# Side-chain replacements in a nanobody designed against a DUF2849 protein

The target was a DUF2849 domain-containing protein from Rhodospirillales.

Target sequence: MSLKVITANRLREGDVVYLTDSGRWSTHLNESRTGSNESVIEEMLAQAGADVAARRIVAPYAFEVVEVDGILQPLSAREMIRAAGPTVRADYRDTASQESGLKQTSQAA

Starting nanobody, numbered sequentially along the chain: EVQVVESGGGLVQPGGSLRLSCAASGFDFKSPYRFMGWYRQAPGNQHERVAIISSSGRTFYPDSVKGRFTISRDNAKNTGYLQMNSLKSEDTAVYYCATFVFSGSSQFAMYWGQGTQVTVSS

Structure prediction before any mutation:
């Protein structure tokens, strides 16, 4: 059974975060909300999109994990490295603060 | 390129109803996780989520509008709608339609319209 979690970067701090059951974002992968079916995953992604609109996070996406003895394990090496802590600082700055999608500051006149 | 255009805003009395439309157009990368949403902003505030609908038709609302607002989508027309009933003065804001997609392993994109004013006033 495939489980997914949502990761992003905080807009201001740039740190790697994960969506939790409370709807807040945590730096600890093991606090992640997991989605095991499409409806839950859609709910999680909708919540992430709302948090981009609210300017709390940037670059959200889902990735696969498995649960081993109560611990969430990413299926990809990239996500394992990302969850284990900050990358090399130059690499972190090159990826975390760069906006790869359309940036919207919600400035109504 | 994706274009998002809202319409249907206006002045309405408290307790009244209004229907907003959001037309999306352009060529875009298709993803199973495509969303259309409505957000609102009163002066001095951040965007507040109002309603989100997924490509599968699932809907998401905050408590402030639940039971009063209904989001829907006509996939054939690539158009979303927000039916707003039992409007209150606190619903006065600029309403923005946005579409956002999650594609590939790391691609997120969000596209905003220009906004439509809704004013609830007697």
């Amino acid at each position: 059974m495939s489980l997914k979690v949502i990761t992003a970067n905080r807009l201001r701090e740039g740190d790697v975060v994960y969506l939790t059951d409370s709807g807040r974002w945590s730096t600890h992968l093991n606090e992640s909300r997991t989605g095991s079916n499409e409806s839950v995953i859609e709910e999680m992604l909708a919540q992430a999109g709302a948090d981009v609109a609210a300017r709390r996070i940037v670059a959200p996406y889902a990735f696969e994990v498995v649960e081993v003895d109560g611990i969430l394990q990413p299926l990809s090496a990239r996500e394992m490295i990302r969850a284990a802590g900050p990358t090399v600082r130059a690499d972190y700055r090159d990826t975390a603060s760069q906006e790869s999608g359309l940036k919207q500051t919600s400035q109504a006149a | 390129e994706v274009q998002v255009v809202e319409s249907g805003g206006g002045l309405v009395q408290p307790g009244g109803s209004l229907r907003l439309s959001c037309a999306a157009s352009g060529f875009d990368f298709k993803s199973p996780y495509r969303f259309m949403g409505w957000y609102r902003q009163a002066p001095g505030n951040q965007h507040e989520r109002v309603a989100i609908i997924s490509s599968s038709g699932r809907t998401f609302y905050p408590d402030s509008v639940k039971g009063r607002f209904t989001i829907s989508r006509d996939n054939a027309k690539n158009t979303g709608y927000l039916q707003m009933n039992s409007l209150k003065s606190e619903d006065t804001a600029v309403y923005y339609c946005a579409t956002f997609v999650f594609s590939g392993s790391s691609q997120f994109a969000m596209y905003w319209g220009q906004g439509t004013q809704v004013t609830v006033s007697s």

All structures and effects on binding came from a structure prediction model and should be read as plausible estimates, not measurements.

## Trial 1: Lys30→Ser + Met110→Leu

Lys30→Ser + Met110→Leu was predicted to diminish binding relative to the starting nanobody, which remained the working design. Lys30 in CDR1 had no stable contact with the target, while Met110 in CDR3 lay against Gly49 on a target helix. The variant could not be placed reliably, and the two replacements' effects could not be separated.

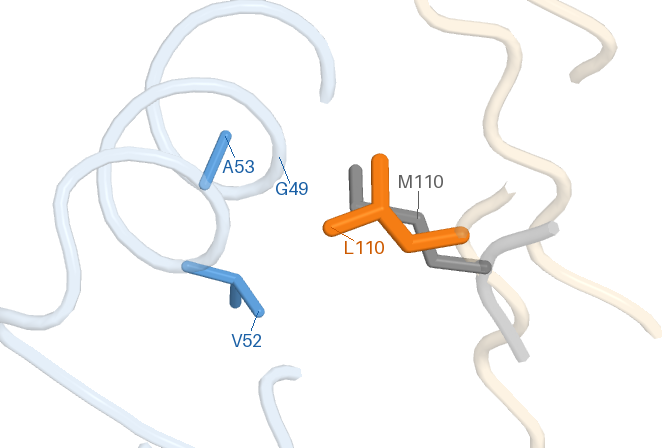
Met110→Leu near target Gly49, Val52 and Ala53, with the old side chain gray, the new one orange and target residues blue. The close-ups each come from a single predicted structure, whose polar contacts are dashed; the discussion ignores those that don't recur across predictions.

## Trial 2: Ser56→Gly

With Ser56→Gly in CDR2, predicted affinity was lower, and serine was kept. It had formed a hydrogen bond to target Glu42, whereas the variant had no dependable pose. Glycine lacks the hydroxyl and loosens the backbone, either of which may have cost the loop its hold on the carboxylate.

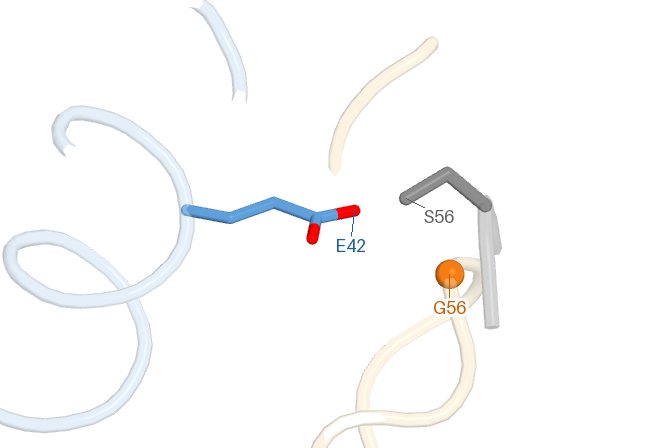
Ser56→Gly beside target Glu42.

## Trial 3: Arg58→Leu + Met110→Tyr

The Arg58→Leu + Met110→Tyr variant was predicted to bind far more weakly and was dropped. Arg58 in CDR2 had rested against target Ser39, and Met110 against target Gly49; the new contacts were uncertain. Losing a positive charge near an acidic stretch of helix, or setting a rigid ring where a flexible chain had fitted, could each have contributed.

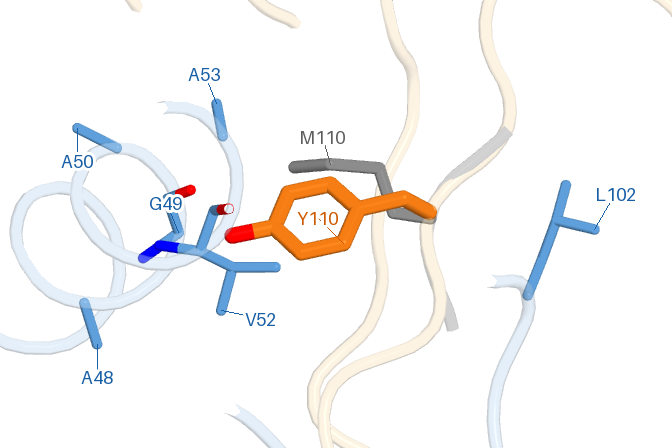
Met110→Tyr, overlaid on the earlier pose, near target Gly49, Val52 and Ala53.

## Trial 4: Ala109→Tyr

Ala109→Tyr in CDR3 was predicted to boost binding and entered the working design. Neither side chain made a stable contact with the target, so the contacts did not explain the gain. The ring may have steadied the loop that presents its neighbors, binder Phe108 and Met110.

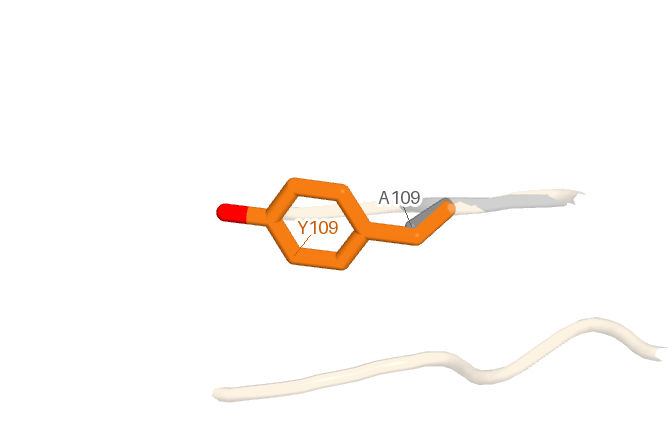
Ala109→Tyr, with no target residue close enough to draw.

## Trial 5: Phe60→Arg

Phe60→Arg made the nanobody much less likely to bind, by the model, and was not retained. The CDR2 ring had covered target Glu43 and Ala46, and no reliable pose emerged without it. Although arginine could in principle pair with the glutamate, a flat, nonpolar face probably suited the small alanine better.

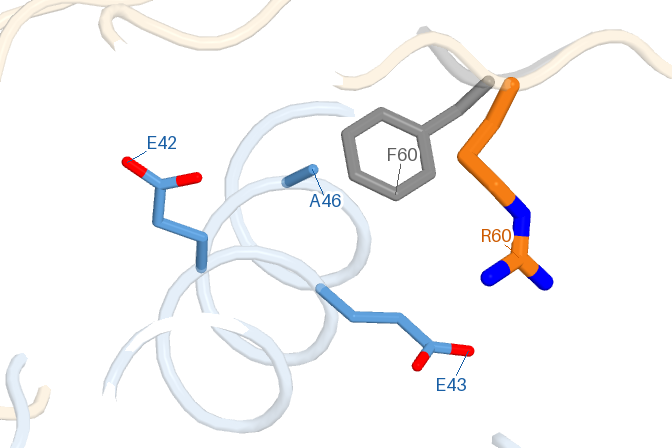
Phe60→Arg, overlaid on the earlier pose, near target Glu42, Glu43 and Ala46.

## Trial 6: Lys30→Ser

On its own, Lys30→Ser lowered predicted affinity, leaving the working design unchanged. Neither residue steadily touched the target, yet the pose shifted: binder Phe35 gained contact with target Glu42, and binder Met110 lost contact with target Ala53. The effect was presumably indirect, perhaps arising from the shape of CDR1.

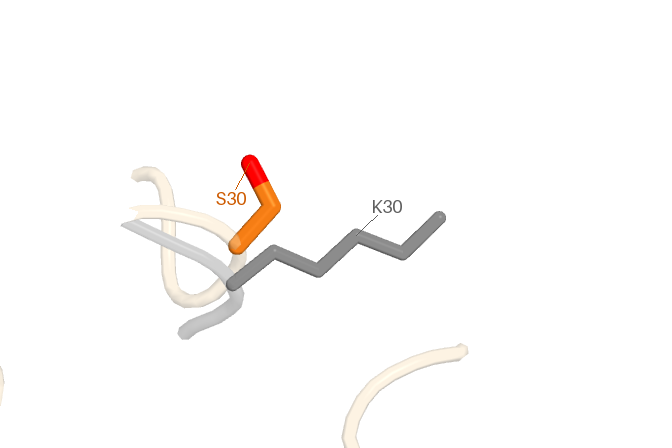
Lys30→Ser, with no target residue within drawing range.

## Trial 7: Ser105→Pro

Predicted affinity was essentially unchanged by Ser105→Pro, which was not carried forward. The CDR3 serine had only grazed Tyr61 and Ala62 on a target strand. Proline settled against Tyr61, but binder Ser106 lost its own contact with that ring, so the two changes may have canceled out.

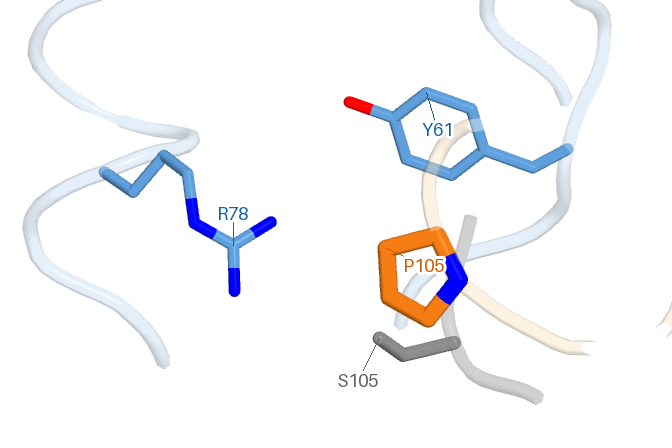
Ser105→Pro near target Tyr61 and Arg78.

## Trial 8: Ser31→Gly + Ser55→Tyr

The Ser31→Gly + Ser55→Tyr variant was predicted to bind more tightly and became the working design. Position 31 in CDR1 had no stable target contact before or after, and position 55 in CDR2 merely brushed target Glu42 in both forms. Binder Tyr33 lost contact with target Ile41 and Glu42. These contacts did not account for the gain, and neither replacement could be credited alone.

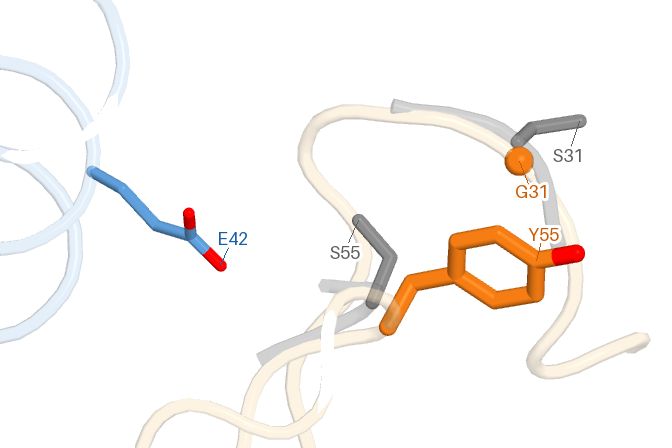
Ser31→Gly + Ser55→Tyr, shown with target Glu42.

## Trial 9: Lys30→Ser + Ser54→Ala

With Lys30→Ser + Ser54→Ala, predicted affinity was higher, and both replacements joined the working design. Position 30 still made no steady contact. In CDR2, Ser54 had hydrogen-bonded to target Glu42, whereas Ala54 simply nestled against it. The backbone of binder Ser56 gained a hydrogen bond to that glutamate. Binder Arg58 gave up its salt bridge and packing with Glu42, and its contact with target Ser39 changed to hydrogen bonding with both side chain and backbone.

Because Lys30→Ser alone had been unfavorable, a rearrangement around Ala54 was a plausible source of the gain. However, Ser54→Ala was not tested alone, and the working design had changed since trial 6.

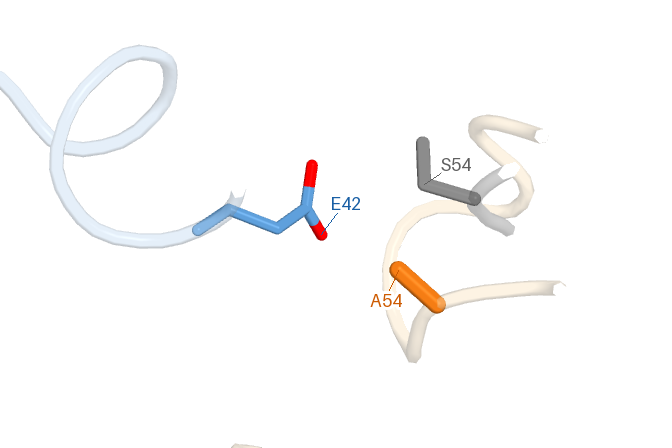
Ser54→Ala beside target Glu42.

## Trial 10: Tyr33→Gln + Phe108→Arg

Tyr33→Gln + Phe108→Arg was predicted to diminish binding sharply and was discarded. Tyr33 in CDR1 had leaned on target Leu45, while Phe108 in CDR3 had covered target Gly49, Val52 and Pro60. The variant's position was uncertain. Both replacements put polar groups where rings had met nonpolar surface, a likely cost that could not be divided between them.

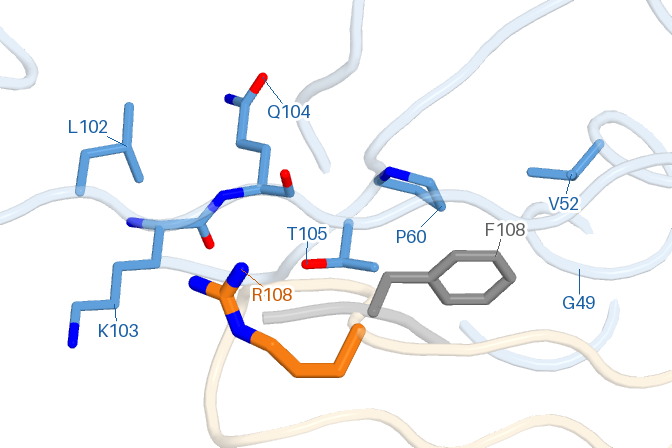
Phe108→Arg, overlaid on the earlier pose, near target Gly49, Val52 and Pro60.

## Trial 11: Phe102→Leu

By the model, the Phe102→Leu variant was far less likely to bind, so phenylalanine stayed. This CDR3 ring had bridged Leu45 on the target's helix and Pro60 in a target loop, and the variant could not be docked with confidence. Leucine is also hydrophobic, which suggested that the ring's reach and flat shape mattered.

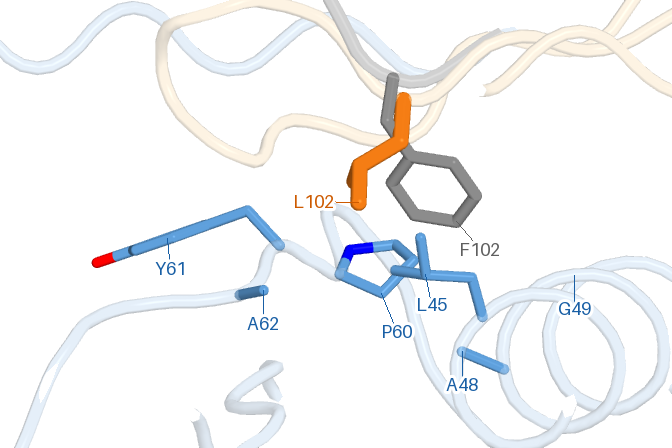
Phe102→Leu, overlaid on the earlier pose, near target Leu45, Pro60 and Tyr61.

## Trial 12: Met110→Thr

Met110→Thr gave a much lower predicted affinity and was set aside. In the working design, methionine lay across target Val52 and Ala53; no trustworthy pose was obtained with threonine. Short, branched and partly polar, threonine was probably unable to cover the same nonpolar patch.

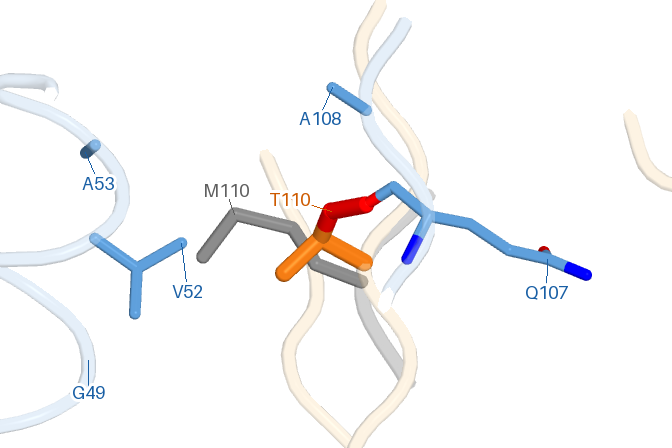
Met110→Thr near target Gly49, Val52 and Ala53.

## Trial 13: Phe108→Tyr

With Phe108→Tyr, the nanobody was predicted to bind much more weakly, and the working design stood. Phenylalanine had fitted against target Gly49, Val52 and Pro60, while tyrosine's contacts could not be established. The only addition was a hydroxyl, suggesting that this site had little room for it or no partner to offset its burial.

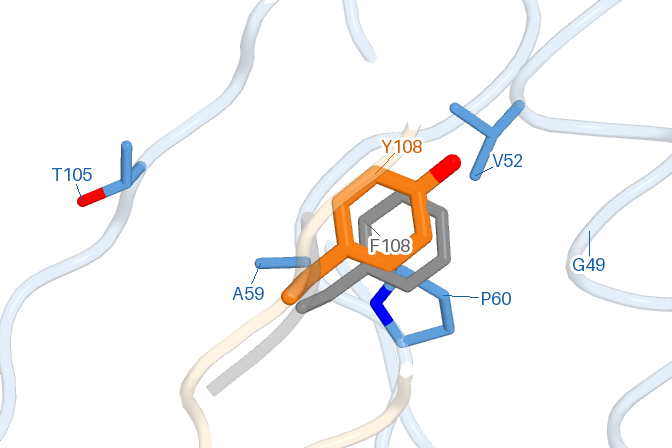
Phe108→Tyr near target Gly49, Val52, Ala59 and Pro60.

## Trial 14: Tyr55→Ser + Arg58→Asp

Predicted affinity fell steeply with Tyr55→Ser + Arg58→Asp, and neither replacement was kept. By this stage Tyr55 rested against target Glu42, and Arg58 combined hydrogen bonds to target Ser39 with a salt bridge to target Glu43. The variant had no well-defined pose. Aspartate was probably too short to preserve those bonds and repelled by the glutamates, although losing the tyrosine ring may also have mattered.

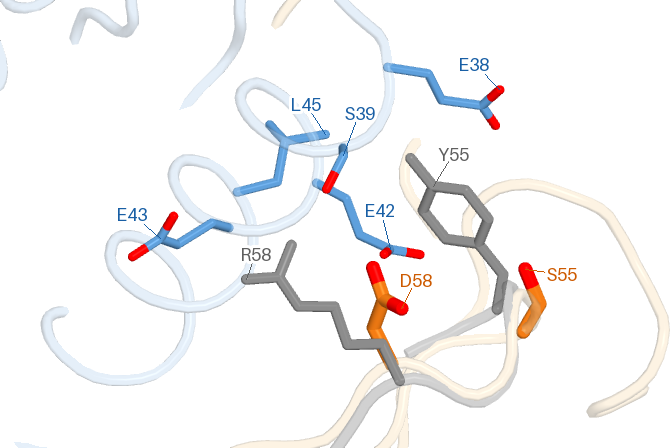
Tyr55→Ser + Arg58→Asp, overlaid on the earlier pose, near target Ser39, Glu42 and Glu43.

## Trial 15: Phe60→Ile + Ser105→Asn

Phe60→Ile + Ser105→Asn made binding less likely, by the model, and was not adopted. Where Phe60 had covered target Glu43 and Ala46, isoleucine only skimmed Ala46. Ser105 had lightly touched target Tyr61, Ala62 and Arg78, but asparagine held no steady contact. Reduced coverage at position 60 would agree with trial 5, though this pair did not isolate it.

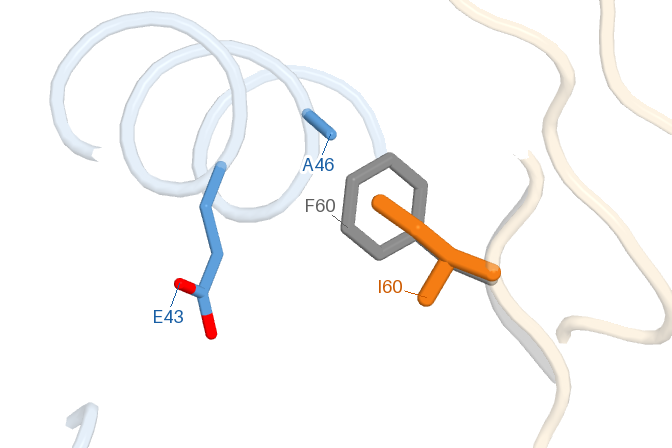
Phe60→Ile near target Glu43 and Ala46.

## Trial 16: Phe35→Trp

Phe35→Trp in CDR1 was predicted to diminish binding greatly and was rejected. Phenylalanine had sat against Glu42, Leu45 and Ala46, on adjacent turns of the target helix. The variant could not be positioned reliably, possibly because the larger indole did not fit so closely occupied a space.

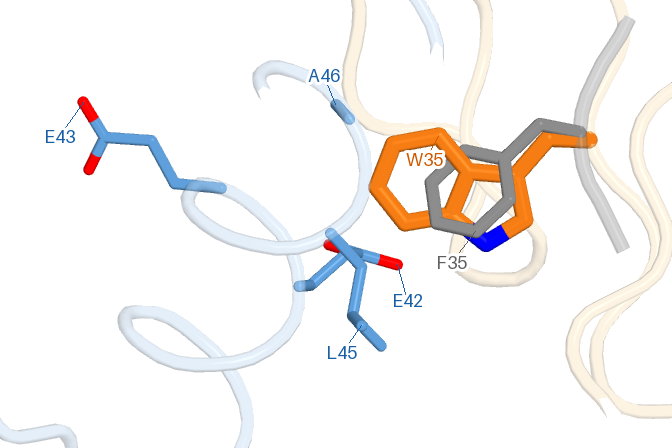
Phe35→Trp, overlaid on the earlier pose, near target Glu42, Leu45 and Ala46.

## Trial 17: Ala54→His + Phe108→His

The Ala54→His + Phe108→His variant had far lower predicted affinity and did not displace the working design. Ala54 had abutted target Glu42, and Phe108 had covered target Gly49, Val52 and Pro60; the histidines' contacts were unresolved. Histidine may have been too bulky at position 54, too polar at position 108, or both.

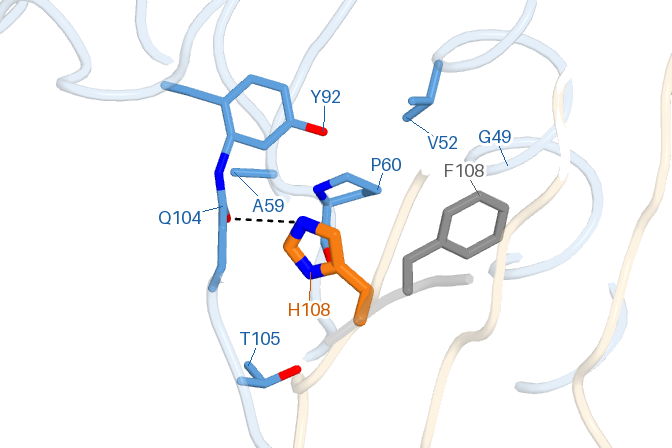
Phe108→His near target Gly49, Val52 and Pro60.

## Trial 18: Tyr33→Leu

The Tyr33→Leu variant was predicted to bind more weakly, so tyrosine was retained. The ring had lain against target Leu45, which the new leucine scarcely reached. Binder Arg58 also exchanged its bonds to target Ser39 and Glu43 for a salt bridge to target Glu42. The decline may have reflected both thinner packing and this change in CDR2.

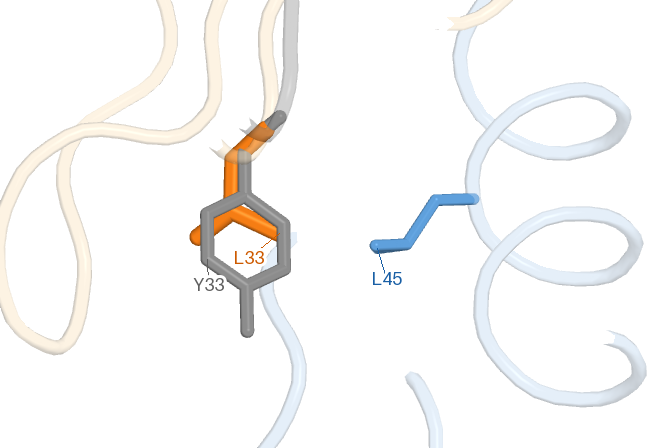
Tyr33→Leu beside target Leu45.

## Final design and the target's preferences

The best design was that of trial 9, carrying Lys30→Ser + Ser31→Gly + Ser54→Ala + Ser55→Tyr + Ala109→Tyr. By the model, it was far more likely to bind than the starting nanobody, although its interface was predicted with only moderate confidence.

Final sequence: EVQVVESGGGLVQPGGSLRLSCAASGFDFSGPYRFMGWYRQAPGNQHERVAIIAYSGRTFYPDSVKGRFTISRDNAKNTGYLQMNSLKSEDTAVYYCATFVFSGSSQFYMYWGQGTQVTVSS

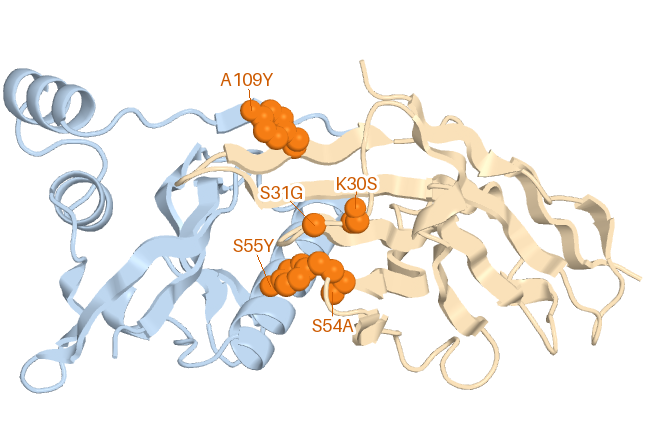
The whole final complex, with the target pale blue, the binder pale orange and side chains that differ from the start as orange spheres.

The predictions favored close nonpolar coverage of the target helix from Leu45 to Ala53 and of nearby Pro60. Binder Tyr33, Phe35, Phe60, Phe102 and Phe108 supplied aromatic rings, and Met110 a long, flexible chain. Binder Ile52 and Phe100 and framework residues Tyr39, Arg49 and Trp112 also met this surface but were not varied.

Around target Ser39, Glu42 and Glu43, the predictions favored hydrogen bond donors and positive charge, supplied by binder Ser56 and Arg58, with a small Ala54 and an aromatic Tyr55 alongside. Evidence for positions 54, 55 and 58, as for Gly31, came only from paired replacements. Binder Tyr109 was favored without steady target contact, and Ser30 was favored only in combination.

The predictions argued against polar or charged groups on the nonpolar face, aliphatic substitutes for its rings, glycine at binder position 56 and, probably, an acidic residue at 58. They also disfavored seemingly conservative replacements where rings already fitted: tryptophan at 35, leucine at 102 and tyrosine at 108.